# Fitting a nanobody to a LytR/AlgR response regulator

This site mixes exposed hydrocarbon with polar side chains and backbone groups that need hydrogen-bond partners. A binder has to cover the first without leaving the others buried and unsatisfied. The target was a DNA-binding LytR/AlgR family response regulator from Flavobacteriaceae, and the binder a 119-residue nanobody. No affinities were measured: all structures and binding outcomes here are predictions.

Target sequence: MKNLIIAFSGKNKIQYIQGLKDYLKIYVSHSPKPILTLMSFREINDKVSSQQFFRVHKSFIINASHIEAIQKSKIIIGKIRIPIGESYRADFLHRLGLK

Starting nanobody: QVQLQESGGGLVQAGGSLRLSCAASGTNFRLIRMGWYRQAPGKQREWVAGITGAGSANYADFVKGRFTISRDNAKNTVFLQMNSLKPEDTAVYYCNRNILPGGKTLNPWGKGTQVTVSS

The two are predicted to dock like this:
């Protein structure tokens, strides 16, 4: 779809991706509305860099270049506080060089 | 780990300018929010400015408008352009990862670069 092509052409503008039941919400910089696509996390992982995009929760992939802070086990990107799932925490922090 | 080398400090008269550089080596530079900090004699280290991997910049209130933080991810370098310098800006300036609250970092501090502003 055109919207999906646009999102992946500007991968650095993707802030985070939220998984919902049958589809993904892709949140990009400077846009209040996410891009909706019928895609699994497995499929999106094939299209984004694992060195830049990290699965941090069963329902979230984040773009590490947009992280503003990590506070109280939450990742801060803009106005949004994204949870770090228990089973994802150690790997995430290690890969960022924080643990 | 990220290894850090600050440079570009020096002696300058009030009203002058300096450009600081922070050369980083190691992994994940392009992703991680980086910051500049400073420590004047007898004072605690304080945050000056920060910039995300994507280039979004923030500044402490006391330096906003006079300093500009930037980064070149291809060269693994962060910069601090300091204009309209005041004697109060005299300090050793350090860069580091700027992602944990309270200035906490697991990455060791570099030696810093001395900035001295004479009246």
């Amino acid at each position: 779809m055109k919207n999906l092509i646009i999102a992946f052409s500007g991968k650095n503008k993707i802030q985070y991706i939220q998984g919902l039941k049958d589809y993904l919400k892709i949140y990009v910089s400077h846009s209040p509305k996410p891009i909706l696509t019928l895609m699994s996390f497995r499929e999106i992982n094939d299209k984004v860099s694992s060195q830049q995009f990290f699965r941090v929760h069963k329902s979230f992939i984040i773009n590490a270049s947009h992280i503003e802070a990590i506070q109280k086990s939450k990742i801060i990107i803009g106005k949004i506080r994204i949870p770090i799932g228990e089973s994802y925490r150690a790997d995430f922090l290690h890969r960022l060089g924080l643990k | 780990q990220v290894q850090l080398q600050e440079s570009g400090g020096g002696l300058v008269q009030a009203g002058g300018s300096l450009r600081l550089s922070c050369a980083a080596s190691g992994t994940n530079f392009r992703l991680i929010r980086m910051g500049w900090y400073r420590q004047a004699p007898g004072k605690q280290r304080e945050w000056v400015a920060g910039i995300t991997g994507a280039g979004s910049a923030n500044y402490a209130d006391f330096v906003k408008g006079r300093f500009t933080i930037s980064r070149d991810n291809a060269k693994n370098t962060v910069f601090l352009q300091m204009n309209s310098l005041k004697p109060e800006d005299t300090a050793v300036y350090y860069c580091n990862r700027n992602i944990l609250p309270g200035g906490k970092t697991l990455n060791p501090w570099g030696k810093g670069t001395q900035v001295t502003v004479s009246s």

Numbering is sequential along each chain, with no antibody scheme applied. In the starting model, CDR1 lay against the target's Gln51, Gln52, Phe54, Ala64, Glu68 and Arg95. CDR2 met Ser65 and His66, while CDR3 covered the stretch from Ile67 to Gln71 and reached Gly97 and Leu98. Each variant was made from, and compared with, the incumbent, meaning the best design so far. All changes were in the nanobody.

## The CDR1 rim and the CDR3 patch

The first variant combined R30S in CDR1 with L106P in CDR3, and predicted binding was essentially unchanged. Arg30 had hydrogen-bonded to the target's Gln51, and Leu106 had rested on its Leu98. Neither replacement held a steady contact, suggesting that both interactions were dispensable here.

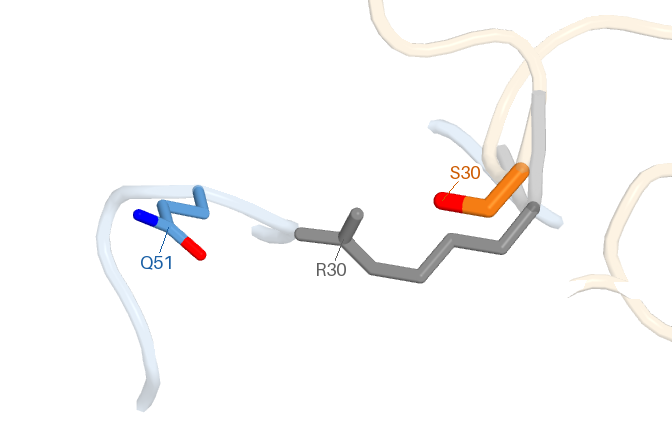
R30S beside target Gln51, with the old side chain in gray, the new one in orange and target residues in blue. These views use one predicted model apiece and draw its polar contacts as dashes; a bond that most other predictions lack is treated as absent in the text.

I99L, in CDR3, also left predicted binding about level. Ile99 had packed against the target's Ile67, Ala69, Ile70 and Leu98. Leucine gave up the packing with Ala69 and Ile70 but kept the rest, along with a main-chain hydrogen bond to Ile70. Either isomer seemed to suit this greasy patch.

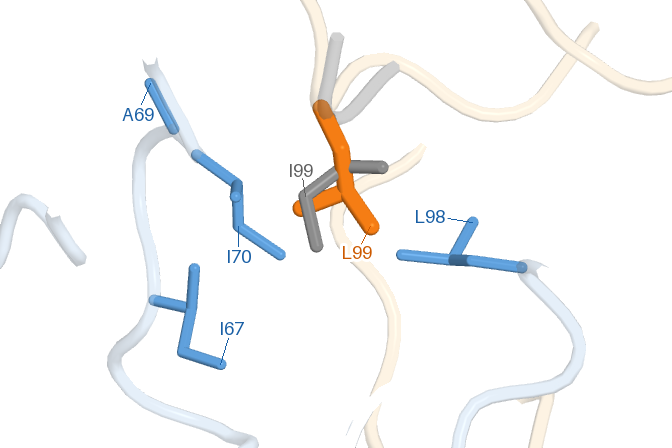
I99L among target Ile67, Ala69, Ile70 and Leu98.

With L106P alone, predicted binding was again effectively unchanged. The contact with the target's Leu98 disappeared at no evident cost, and the starting design remained the incumbent.

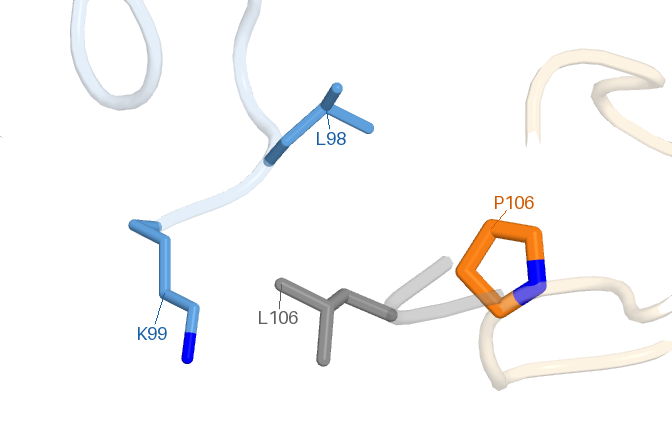
L106P near target Leu98 and Lys99.

## Around the target's Glu68

Pairing L31N with R33K, both in CDR1, sharply reduced predicted binding. Leu31 had sat against the target's Gln52, Phe54 and Ala64, and Arg33 against Glu68. The variant had no reliable placement on the target. Asparagine removes a hydrophobic surface, and lysine keeps the charge without the flat guanidinium group, so either could have been responsible.

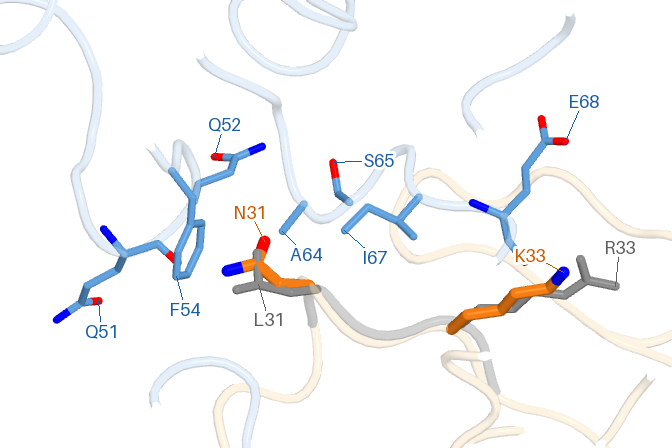
L31N and R33K laid onto the earlier design's pose, near target Gln52, Phe54, Ala64 and Glu68.

R33K with the CDR2 change T52G likewise reduced predicted binding greatly, leaving no trustworthy pose. Thr52 had only grazed the target's Ser65, Ile67 and Glu68. The recurrence of R33K cast suspicion on lysine, although glycine could also have loosened CDR2.

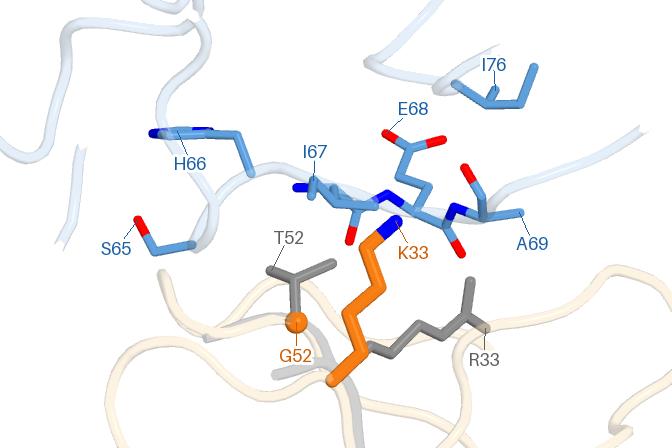
R33K and T52G laid onto the earlier design's pose, near target Ser65, Ile67 and Glu68.

## The Leu96 helix and the Ser65 backbone

N28I in CDR1, together with I99L, improved predicted binding, and this variant became the incumbent. Asn28 had hydrogen-bonded to the backbone of the target's Arg95, whereas Ile28 packed against neighboring Leu96. Leu99 lay on the target's Ile67 and Leu98 without the bond to Ile70, and the nanobody's Leu31 lost Phe54 and Ala64. Since I99L alone had been neutral, the gain probably came from covering Leu96 with hydrocarbon, though the two changes may have cooperated.

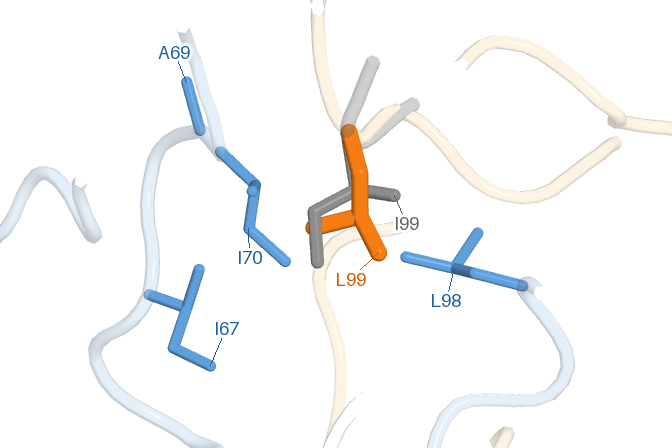
I99L with target Ile67, Ala69, Ile70 and Leu98.

Predicted binding was heavily reduced by G53K in CDR2. Gly53 had made a main-chain hydrogen bond with the target's Ser65, and the lysine variant found no convincing pose. So close an approach may leave no room for a side chain, or may need a backbone conformation that favors glycine.

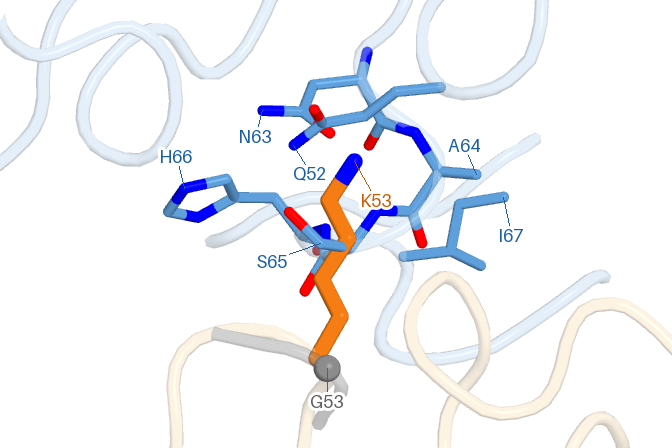
G53K laid onto the earlier design's pose, near target Ala64, Ser65 and His66.

## Along CDR3 and its neighbors

Combining the reversion L99I with P101S reduced predicted binding. Ile99 regained packing and the backbone bond with the target's Ile70 but lost Leu98. Ser101 settled against Gln71, which proline had only brushed. Losing the Leu98 contact or proline's rigidity could have outweighed these gains.

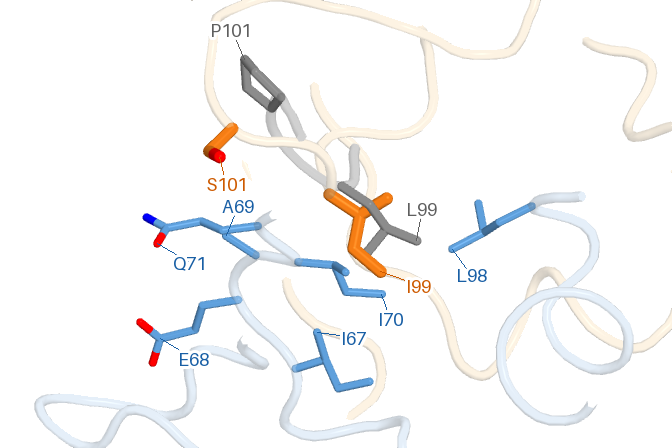
L99I and P101S along target Ile67, Ile70, Gln71 and Leu98.

I32V in CDR1 plus R97S in CDR3 greatly reduced predicted binding. Arg97 had hydrogen-bonded to the backbone of the target's Gly97, while serine made no lasting contact. Position 32 stayed marginal to the interface. Elsewhere, Leu31 recovered the target's Ala64 and Leu99 slipped off Leu98. The lost arginine bond was a plausible cause, but the changes were never separated.

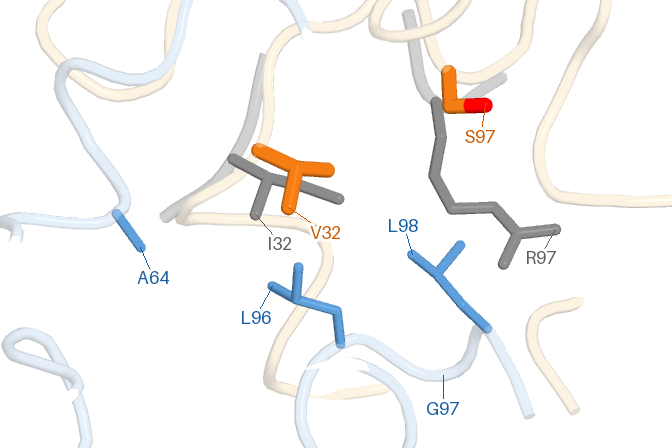
R97S and I32V near target Ala64, Leu96, Gly97 and Leu98.

When R33Y was paired with G102E in CDR3, predicted binding was severely reduced and no dependable pose emerged. Tyrosine removed the positive charge beside the target's Glu68. Gly102 had made no steady contact, but replacing it may have altered the loop.

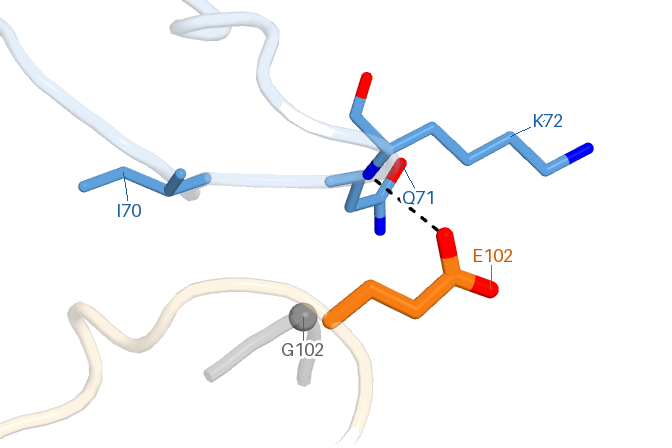
G102E near target Ile70, Gln71 and Lys72.

On its own, P101L reduced predicted binding. Proline had skimmed the target's Ile70 and Gln71, and leucine skimmed only Ile70, while Arg97 gained a hydrogen bond to the backbone of target Leu96. These contacts explained little. As with serine, the cost may have lain in losing the ring that constrained CDR3.

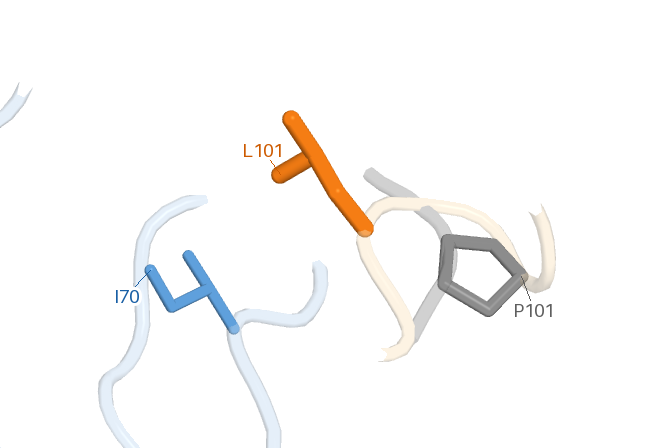
P101L beside target Ile70.

N98Y, also in CDR3, brought a large reduction in predicted binding. Both residues made only glancing contact with the target's Glu68, and Arg33 even gained a hydrogen bond to that residue's backbone. The contacts did not account for the loss; the bulky ring may have disturbed the nanobody's own loop packing.

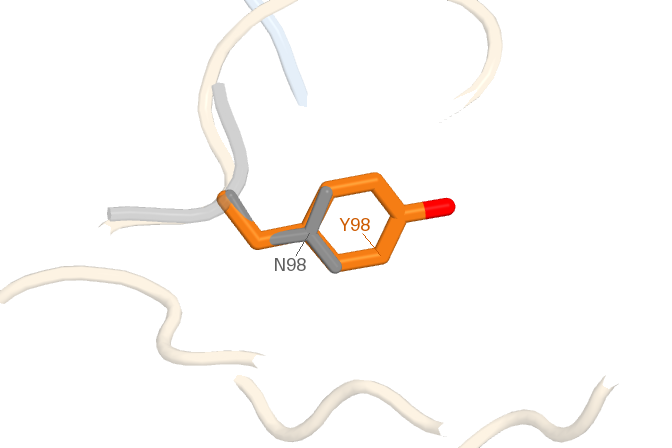
N98Y, with no target residue close enough to be drawn.

## The glutamine pair and the Leu98 edge

L31I improved predicted binding and was carried forward. In the incumbent, Leu31 had packed only on the target's Gln52, whereas Ile31 engaged Gln51, Gln52 and Ala64. Branching nearer the backbone apparently fitted this surface better while keeping the side chain nonpolar.

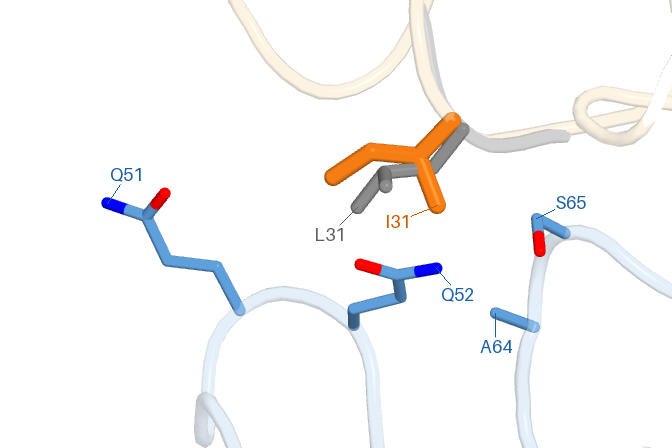
L31I among target Gln51, Gln52, Ala64 and Ser65.

L106P, tried on this new background, improved predicted binding and joined the incumbent. This time proline retained leucine's packing against the target's Leu98. The intervening changes may have positioned CDR3 so that the ring could stiffen the loop without sacrificing contact.

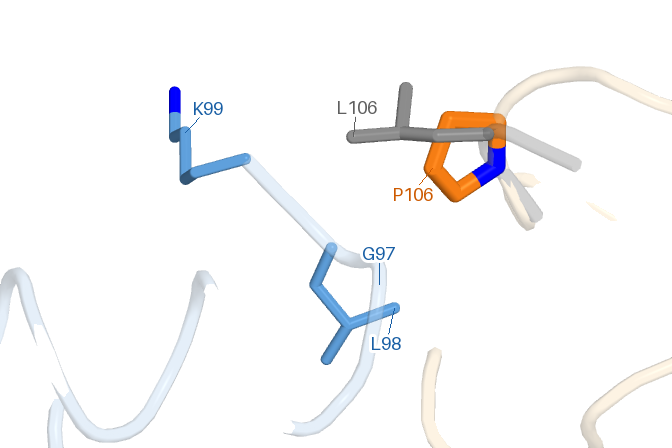
L106P beside target Gly97, Leu98 and Lys99.

## The Ile67 patch and CDR2

L99M with P101G strongly reduced predicted binding. By now Leu99 packed on the target's Ile67, Leu96 and Leu98 and again hydrogen-bonded to Ile70. Methionine kept that bond and Ile67 but lost both leucines, and Gly101 merely grazed Gln71. Poorer packing and a floppier loop could both have contributed.

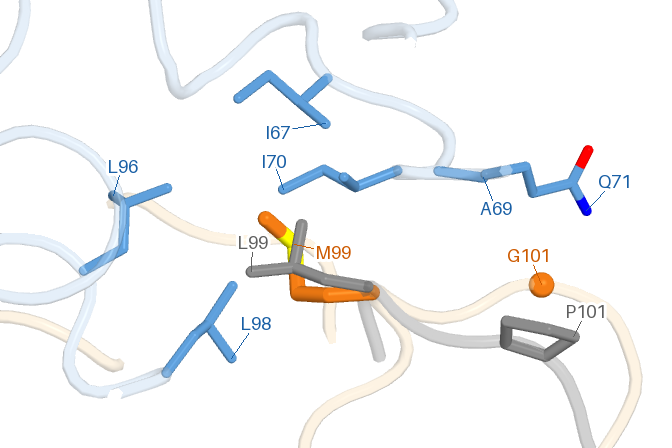
L99M and P101G near target Ile67, Ile70, Gln71, Leu96 and Leu98.

For G53L with L99I, predicted binding was also much reduced, with no credible pose. The changes altered the residues that bonded to the backbones of target Ser65 and Ile70. Isoleucine had been accommodated at position 99 before, so crowding at position 53 was the likelier explanation, though it was not isolated here.

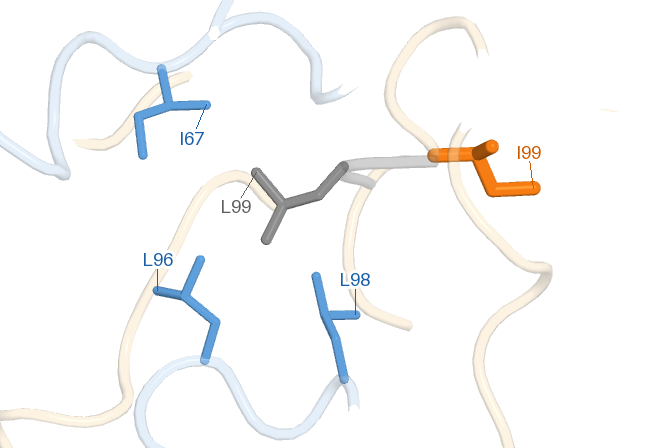
L99I laid onto the earlier design's pose, with target Ile67, Leu96 and Leu98.

## The assembled interface

The best design carried N28I, L31I, I99L and L106P. Its predicted binding was greatly improved over the start, and its interface was modelled with confidence.

Final nanobody: QVQLQESGGGLVQAGGSLRLSCAASGTIFRIIRMGWYRQAPGKQREWVAGITGAGSANYADFVKGRFTISRDNAKNTVFLQMNSLKPEDTAVYYCNRNLLPGGKTPNPWGKGTQVTVSS

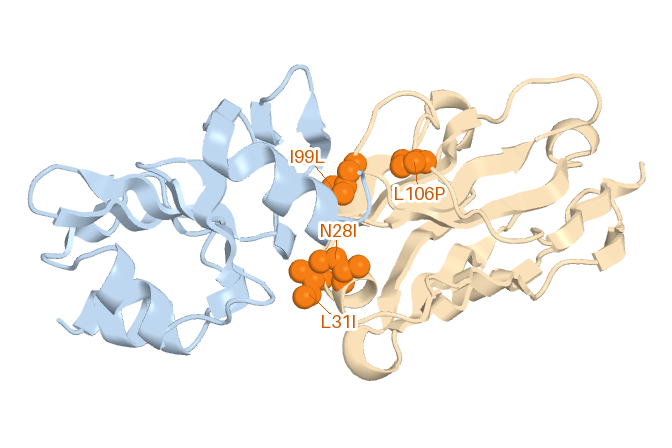
The final complex, with the target in pale blue, the binder in pale orange and side chains that differ from the start as orange spheres.

## What this target wants

The predictions favor aliphatic cover for the target's Ile67, Leu96 and Leu98, supplied by the nanobody's Ile28, Leu99, Leu100 and Pro106. Proline at 106 helped only in the later background. At position 31, they favor isoleucine against the target's Gln51, Gln52 and Ala64.

Around that packing, they favor keeping the main-chain bonds from Gly53 and Ala54 to target Ser65, and from Leu99 to target Ile70. Arg33 beside the target's Glu68 and Arg97 reaching the Gly97 backbone also look worth keeping, although both were only replaced in paired changes.

The predictions argue against a large side chain at nanobody position 53, tyrosine at 98 and replacing Pro101. The last two positions hardly touched the target, suggesting that residues which shape a loop deserve as much care as those that make its contacts.